How can a binder cover hydrophobic side chains when charged groups and exposed backbone lie among them? This site on a YbjN domain-containing protein from Candidatus Thorarchaeota poses that problem. Its helices mix valines with aspartates and basic residues, beside a tryptophan-bearing strand and several loops, and burying a polar group without a partner costs energy.

Target sequence: MSKLDDIAALLDEIEIIYTREEAGLLMVWDTAQFDDLKVLILASPDENWIFITALFTKFSKIPQEEQHKLMYDMLVSSWKVNGVKFVITKDDYISVTAETNDTDLTGEELRTLIDNTVGACDVLATFTPGYGD

Starting nanobody (VHH): EVQLVESGGGVVQPGGSLRLSCAASGSISGAILMAWYRQAPGKQRELVALILSNGFAVSADSVKGRFTISRVNAKDTVYLQMNSLRPEDTALYYCYMLSMGGRPSLQYWGQGTLVTVSS

Modelled complex:
């Protein structure tokens, strides 16, 4: 069927709660840093890739004097955190994104990608106190 | 259910050191992260430091360079080494574990251990 249908079956297997949205599969996480952290799983238009992504706030909302340090911390964290990148999207959103094109993805491997993404969101919150809403 | 028990708090003079320990009743190797939070009277609880399963650690700016979080998975224990302590570090320190459970996430908090920095 679709790539997202395959991923939904894996989420069911590993007992992760999600909802189907127009854009993809939505998970909601509570952490010490976030109430209702939204993590979305998307498929590429050609169905070859999936992305596990969380959007933070717009980069332009970060005070200008803090922007250089934030960008540096994001780049360093992209190197140190496994399988996740810290980015600024074309729509100016600070984001955490994992991605894979693995055609034989297992539930355990999907769980690892999700864990890395959620953990990275709490890391990001340490760079941007007060902007995690 | 996992229980977290902190120890190592106490009274120390400014400039002193303390090492906090957090013993978990279950495995921490599967946790998304472990962390220390603190709360001073009349203030909001704040992150002190967190550590990911791969060992990557981040500290709050207010303690950076003075406090170091570490974990020993074989002992199911997380530590906070606190050096160059200041009166503003006085707080109740809580251990925190984030895990992927049956619901989207499971959060576990310890009862806290008190650190007092005073002459």
């Amino acid at each position: 069927m679709s790539k997202l249908d395959d991923i939904a079956a894996l989420l069911d297997e590993i007992e992760i709660i999600y909802t189907r949205e127009e854009a993809g599969l939505l998970m909601v996480w509570d952490t010490a840093q976030f109430d209702d952290l939204k993590v979305l799983i998307l498929a590429s238009p050609d169905e070859n890739w999936i992305f596990i992504t969380a959007l933070f706030t717009k980069f332009s909302k970060i005070p200008q004097e803090e922007q250089h340090k934030l960008m540096y911390d994001m780049l360093v964290s992209s190197w140190k955190v496994n399988g996740v990148k810290f980015v600024i999207t074309k729509d100016d959103y600070i984001s955490v994104t994992a991605e894979t094109n693995d055609t034989d993805l297992t539930g355990e491997e999907l769980r690892t990608l999700i864990d890395n993404t959620v953990g990275a969101c709490d890391v990001l919150a340490t760079f941007t106190p007060g902007y995690g809403d | 259910e996992v229980q977290l028990v902190e120890s190592g708090g106490g009274v120390v003079q400014p400039g002193g050191s303390l090492r906090l320990s957090c013993a978990a009743s279950g495995s921490i190797s599967g946790a998304i992260l472990m962390a220390w939070y603190r709360q001073a009277p009349g203030k909001q609880r704040e992150l002190v430091a967190l550590i990911l399963s791969n060992g990557f650690a981040v500290s709050a700016d207010s303690v950076k360079g003075r406090f170091t979080i570490s974990r020993v998975n074989a002992k199911d224990t997380v530590y906070l080494q606190m050096n160059s302590l200041r009166p503003e570090d006085t707080a109740l320190y809580y251990c925190y574990m984030l895990s992927m459970g049956g619901r989207p996430s499971l959060q576990y908090w310890g009862q806290g251990t008190l650190v007092t920095v005073s002459s």

All structures here are computed, and every effect on binding is a prediction that no experiment has checked. Numbering is sequential along each chain and follows no antibody scheme. Each candidate is made from, and compared with, the baseline, meaning the best design so far.

## Candidate 1: position 96

Mutating Y to R at position 96, in CDR3, is predicted to be severely damaging. Binder Y96 rests against target A32 and hydrogen bonds to its backbone. Arginine replaces the ring with a flexible, charged chain that may fit poorly here, but no reliable complex emerges to confirm this.

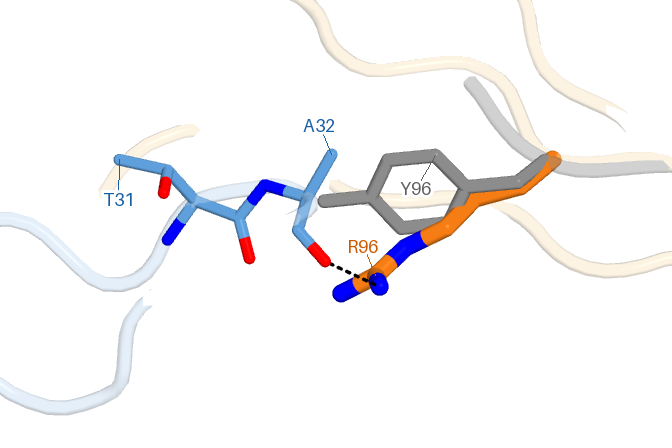
Y to R at position 96, with the old side chain gray, the new one orange, and target T31 and A32 blue. The close-ups each come from a single predicted structure, whose polar contacts are dashed; the text counts only contacts that most of the models share.

## Candidate 2: position 50

With L to G at position 50, in CDR2, predicted affinity decreases sharply. Binder L50 lies against target D122 and V123 on a helix. Glycine has no side chain to cover that surface, and the mutant's placement is uncertain.

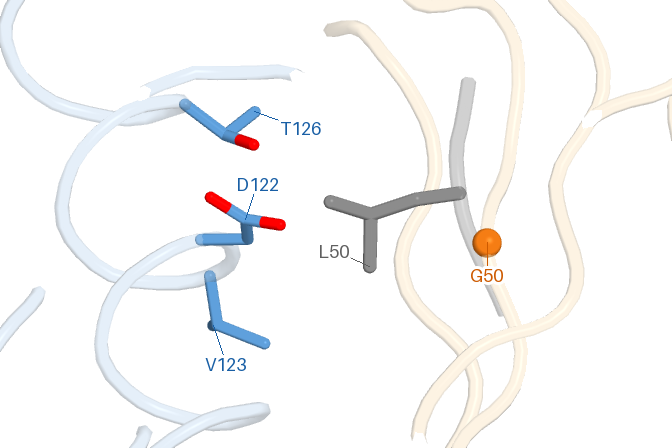
L to G at position 50, near target D122, V123 and T126.

## Candidate 3: position 96

Y to D at position 96 underperforms badly in silico. Again there is no trustworthy binding geometry. Since both charges fare poorly, the likely cause is losing tyrosine's packing and hydrogen bond at target A32.

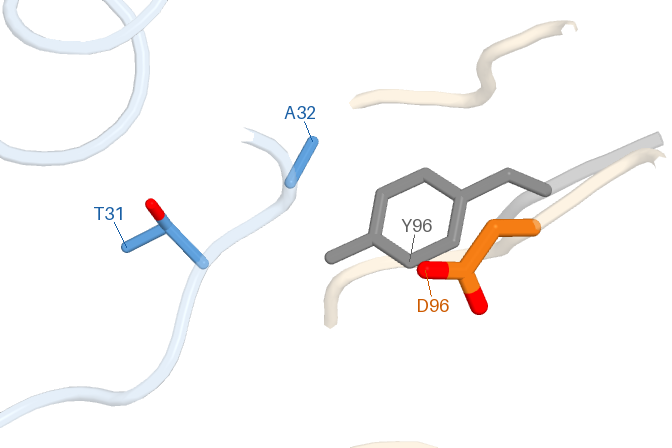
Y to D at position 96, beside target T31 and A32.

## Candidate 4: position 105

S to Y at position 105, in CDR3, is predicted to be tolerated, without a gain, so serine stays. Binder S105 touches target W29 and hydrogen bonds to the backbone of target D30. Tyrosine gives up that bond but keeps W29, reaches target V118 and D115, and hydrogen bonds to the latter. Binder P104 also leaves W29, so gains and losses may cancel.

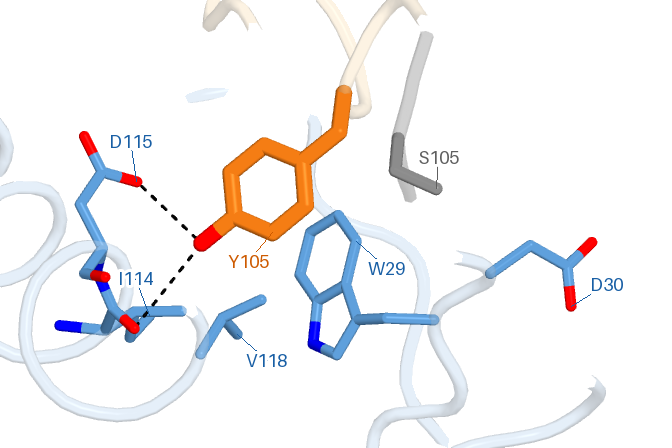
S to Y at position 105, among target W29, D30, D115 and V118.

## Candidate 5: position 105

For S to P at position 105, the predicted effect is negative. Proline still meets target W29 but cannot donate a hydrogen bond, and the link to target D30 disappears without replacement. Binder P104 also loses W29, and binder D61 loses its salt bridge to target K69.

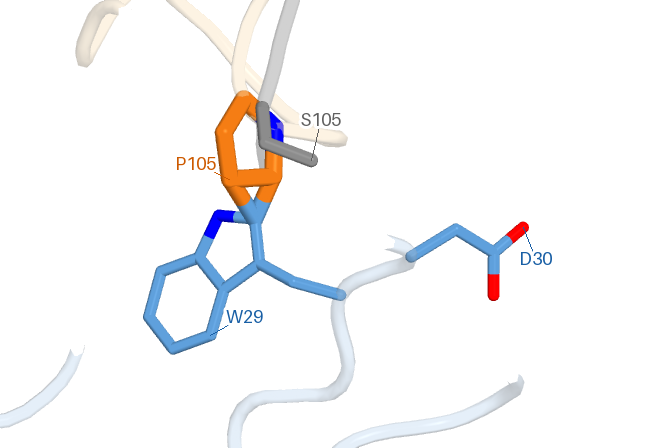
S to P at position 105, with target W29 and D30.

## Candidate 6: position 104

P to G at position 104, in CDR3, outperforms the baseline in silico and is carried forward. Proline packs against target I17 and W29, whereas glycine only grazes target V28 and W29. However, binder G102 gains a backbone-to-backbone hydrogen bond with target I17. Removing the rigid ring plausibly lets the loop reach this partner.

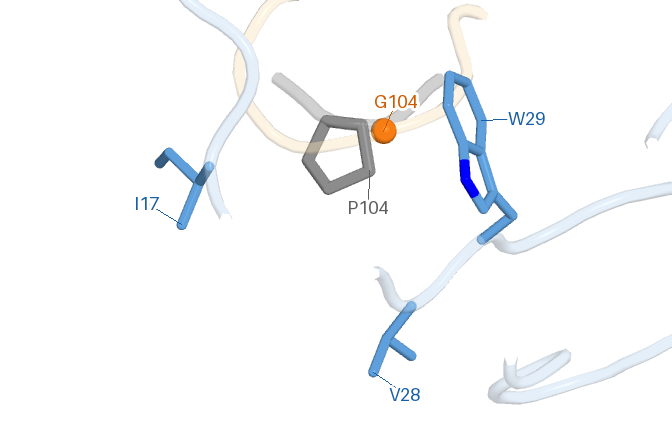
P to G at position 104, near target I17, V28 and W29.

## Candidate 7: position 105

Predicted affinity is lower with S to F at position 105. Phenylalanine contacts target W29, T31 and V118, but serine's bond to target D30 is lost, as is the bond from binder G102 to target I17. In this loop, extra packing apparently does not repay those losses.

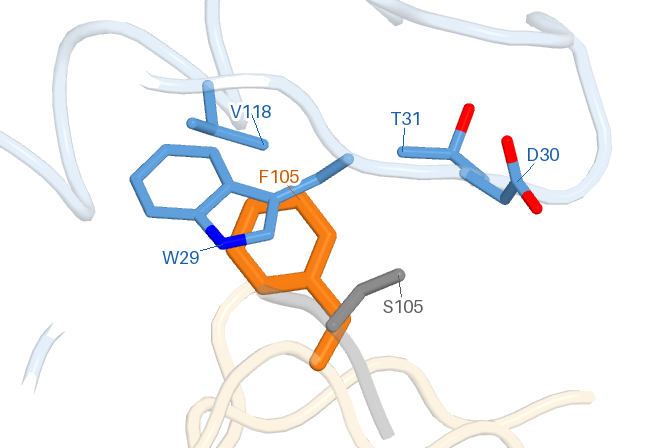
S to F at position 105, among target W29, D30, T31 and V118.

## Candidate 8: position 33

L to Y at position 33, in CDR1, is predicted to be advantageous, and joins G104 in the baseline. Leucine merely touches target D122, while tyrosine also hydrogen bonds to it, a likely benefit beside a carboxylate. CDR2 adjusts too: the backbone of binder A57 gains a bond to target K80, while binder L50 loses target D122 and binder L52 loses target G119 and V123.

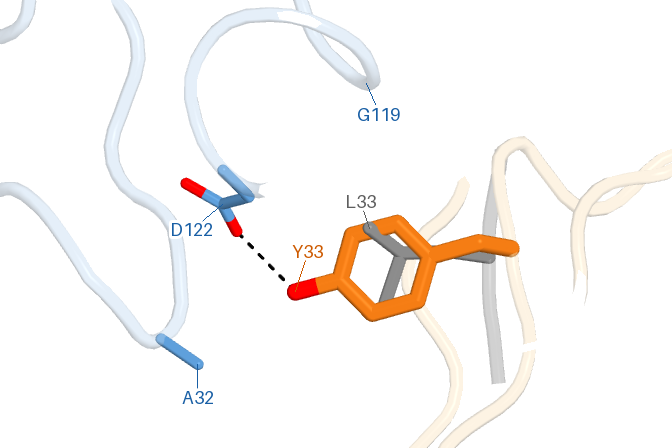
L to Y at position 33, with target A32, G119 and D122.

## Candidate 9: positions 33, 100, 104 and 107

This candidate combines Y to K at position 33, M to R at position 100, G to I at position 104 and Q to V at position 107, and its predicted affinity is far lower. In the baseline, binder Y33 bonds to target D122, binder M100 packs among target I16, W29, R111, I114 and D115, and binder Q107 bonds to the target backbone at D30 and A32. The mutant cannot be placed reliably, and no single mutation can be blamed.

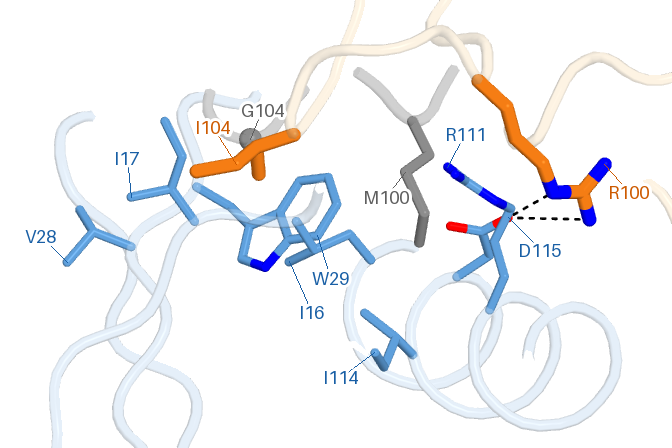
M to R at position 100 and G to I at position 104, near target I16, I17, W29, R111 and D115.

## Candidate 10: position 105

S to F at position 105, now alongside binder Y33, has a strongly negative predicted effect. The ring reaches target W29 and V118, but the bonds from binder S105 to target D30 and binder G102 to target I17 vanish again. The contacts do not clearly explain why the penalty is larger this time.

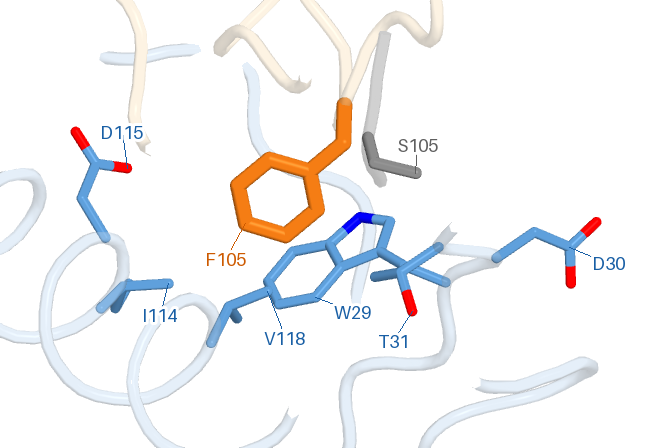
S to F at position 105, with target W29, D30, D115 and V118.

## Candidate 11: position 33

After Y to P at position 33, predicted affinity decreases steeply. Proline scarcely reaches target D122 and offers it no hydrogen bond. Binder L52 and F56 regain some packing, but binder L50 and V58 leave target V123, and binder A57 loses target K80. Position 33 seems to influence how CDR2 sits.

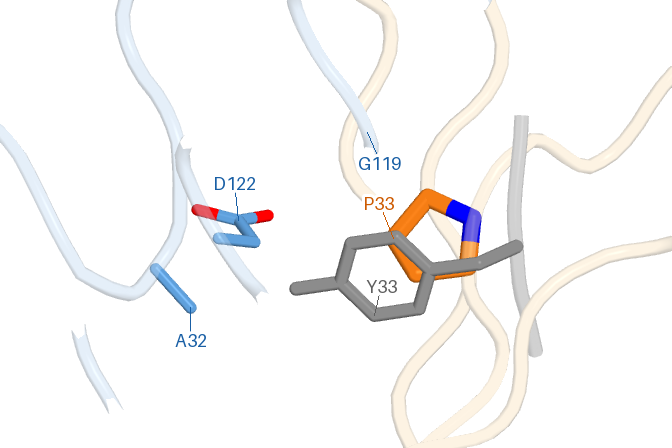
Y to P at position 33, beside target A32, G119 and D122.

## Candidate 12: position 50

L to G at position 50, repeated on the current baseline, greatly underperforms in silico. Leucine covers target V123, whereas glycine makes no lasting contact. Binder Y33, A57 and D61 also lose their polar links to target D122, K80 and K69, respectively, suggesting that leucine helps seat the wider interface.

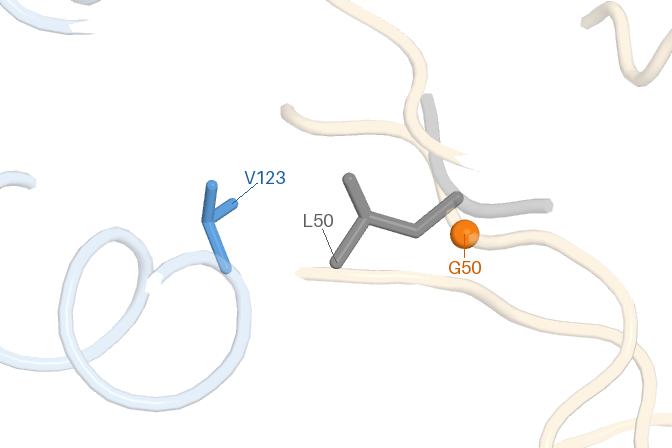
L to G at position 50, next to target V123.

## Candidate 13: positions 30, 101, 102 and 105

Together, G to D at position 30, G to D at position 101, G to S at position 102 and S to P at position 105 are predicted to be damaging. Binder position 30, in CDR1, makes no steady contact either way, and position 101 shifts from brushing target W29 to brushing target R111. Binder S102 touches target E15 but lacks glycine's bond to target I17. Binder P105 and Q107 no longer bond to target D30, and binder M100 leaves target I16 and I114. CDR3 appears to loosen, though the individual effects cannot be separated.

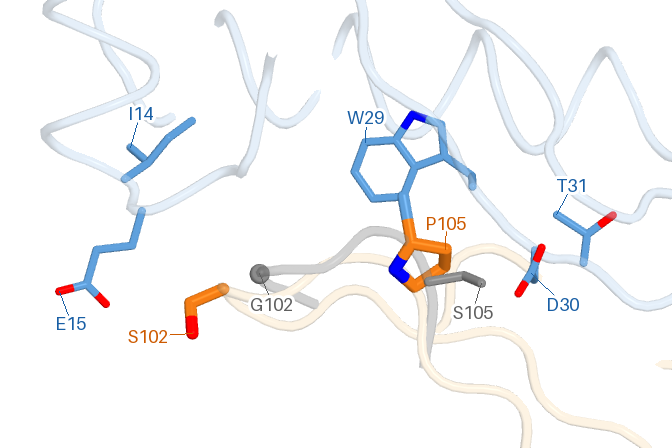
G to S at position 102 and S to P at position 105, with target E15, W29 and D30.

## Candidate 14: positions 54, 56, 58 and 100

With N to H at position 54, F to L at position 56, V to W at position 58 and M to D at position 100, predicted affinity is much lower. Binder H54 touches target T112, abandoning asparagine's hydrogen bonds to target K80 and N82. Position 56 moves from target K80 to N82, and binder W58 spreads beyond target V123 to K80 and T126. Binder D100 forms a salt bridge with target R111 but lacks methionine's packing on target I16, I114 and D115. That bridge apparently cannot offset the combined disruption.

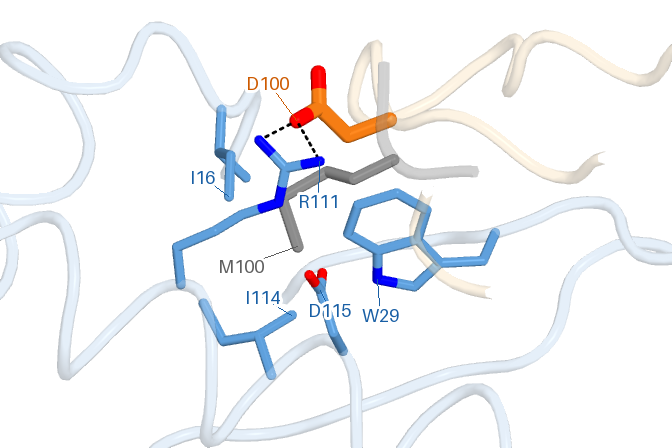
M to D at position 100, among target I16, W29, R111, I114 and D115.

## Candidate 15: position 107

Q to F at position 107, in CDR3, is predicted to be highly damaging. Glutamine lies against target T31 and hydrogen bonds to the target backbone at D30 and A32. Phenylalanine only leans on D30, probably leaving this backbone short of polar partners.

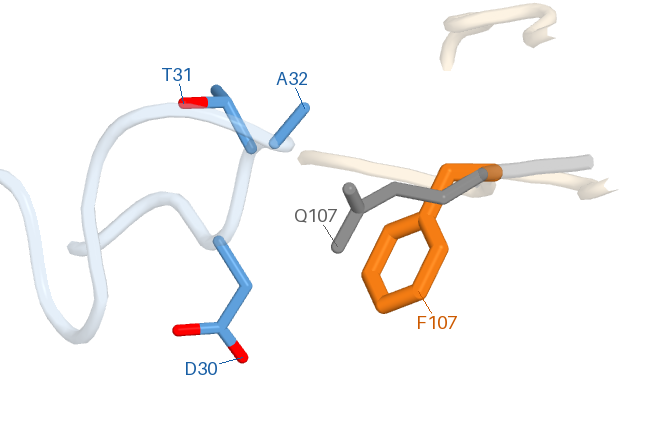
Q to F at position 107, beside target D30, T31 and A32.

## Candidate 16: position 105

S to N at position 105 leaves predicted affinity essentially unchanged and is not kept. Asparagine, also small and polar, preserves the contact with target W29 and the bond to target D30. Added packing on D30 may balance the loss of the bond between binder G102 and target I17.

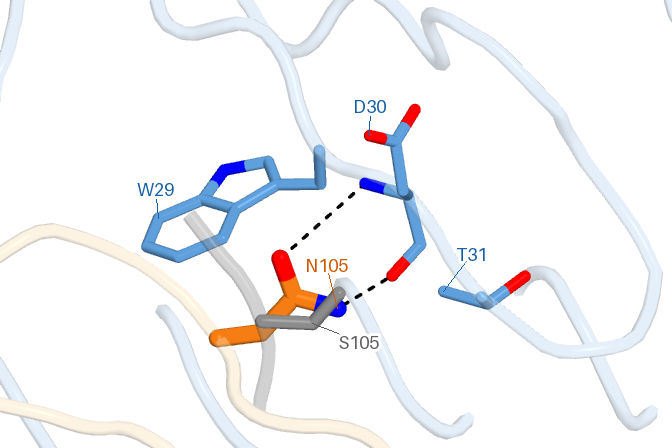
S to N at position 105, near target W29, D30 and T31.

## Candidate 17: positions 100, 101, 102 and 105

When M to R at position 100, G to S at position 101, G to R at position 102 and S to F at position 105 come together, predicted affinity increases, and all are kept. Binder R100 trades methionine's hydrophobic contacts for salt bridges to target E108 and D115, despite the nearby positive charge of target R111. Binder R102 exchanges the backbone bond to target I17 for a salt bridge to target E15. The backbones of binder S101 and G104 bond to target R111. Binder F105 gives up the bond to target D30 and covers target W29, D115 and V118, while binder L98 leaves target T31.

F105 alone underperforms, so context matters. Perhaps the new polar links anchor the loop while the ring takes over methionine's packing at target W29, but no mutation can claim the gain individually.

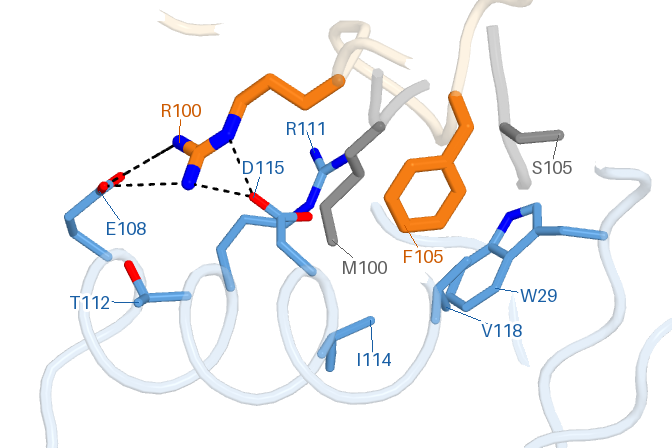
M to R at position 100 and S to F at position 105, with target W29, E108, R111, D115 and V118.

## What the predictions favor

Candidate 17 is the best design overall, with far higher predicted affinity than the start and a confidently modelled interface. It carries Y33, R100, S101, R102, G104 and F105.

Final sequence: EVQLVESGGGVVQPGGSLRLSCAASGSISGAIYMAWYRQAPGKQRELVALILSNGFAVSADSVKGRFTISRVNAKDTVYLQMNSLRPEDTALYYCYMLSRSRRGFLQYWGQGTLVTVSS

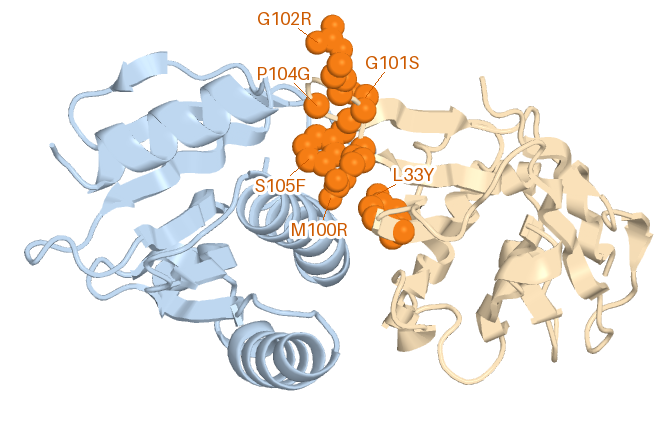
The final complex, with the target pale blue, the binder pale orange, and side chains that differ from the start as orange spheres.

Along the target's helices, the predictions favor a hydrogen-bonding tyrosine at binder position 33 for target D122 and a hydrophobic leucine at position 50 for target V123. Binder N54 supplies polar links to target K80 and N82, though it is never tested alone. The target backbone around A32 is best served by binder Y96 and Q107, which both pack and hydrogen bond.

Elsewhere in CDR3, the predictions favor flexible G104 and, as a set, R100, S101, R102 and F105: arginines facing target E15, E108 and D115, and a ring over target W29 and V118. Without that set, position 105 does better with a hydrogen-bonding side chain. They disfavor charge at binder position 96, glycine at 50, proline at 33 or 105, and phenylalanine at 107.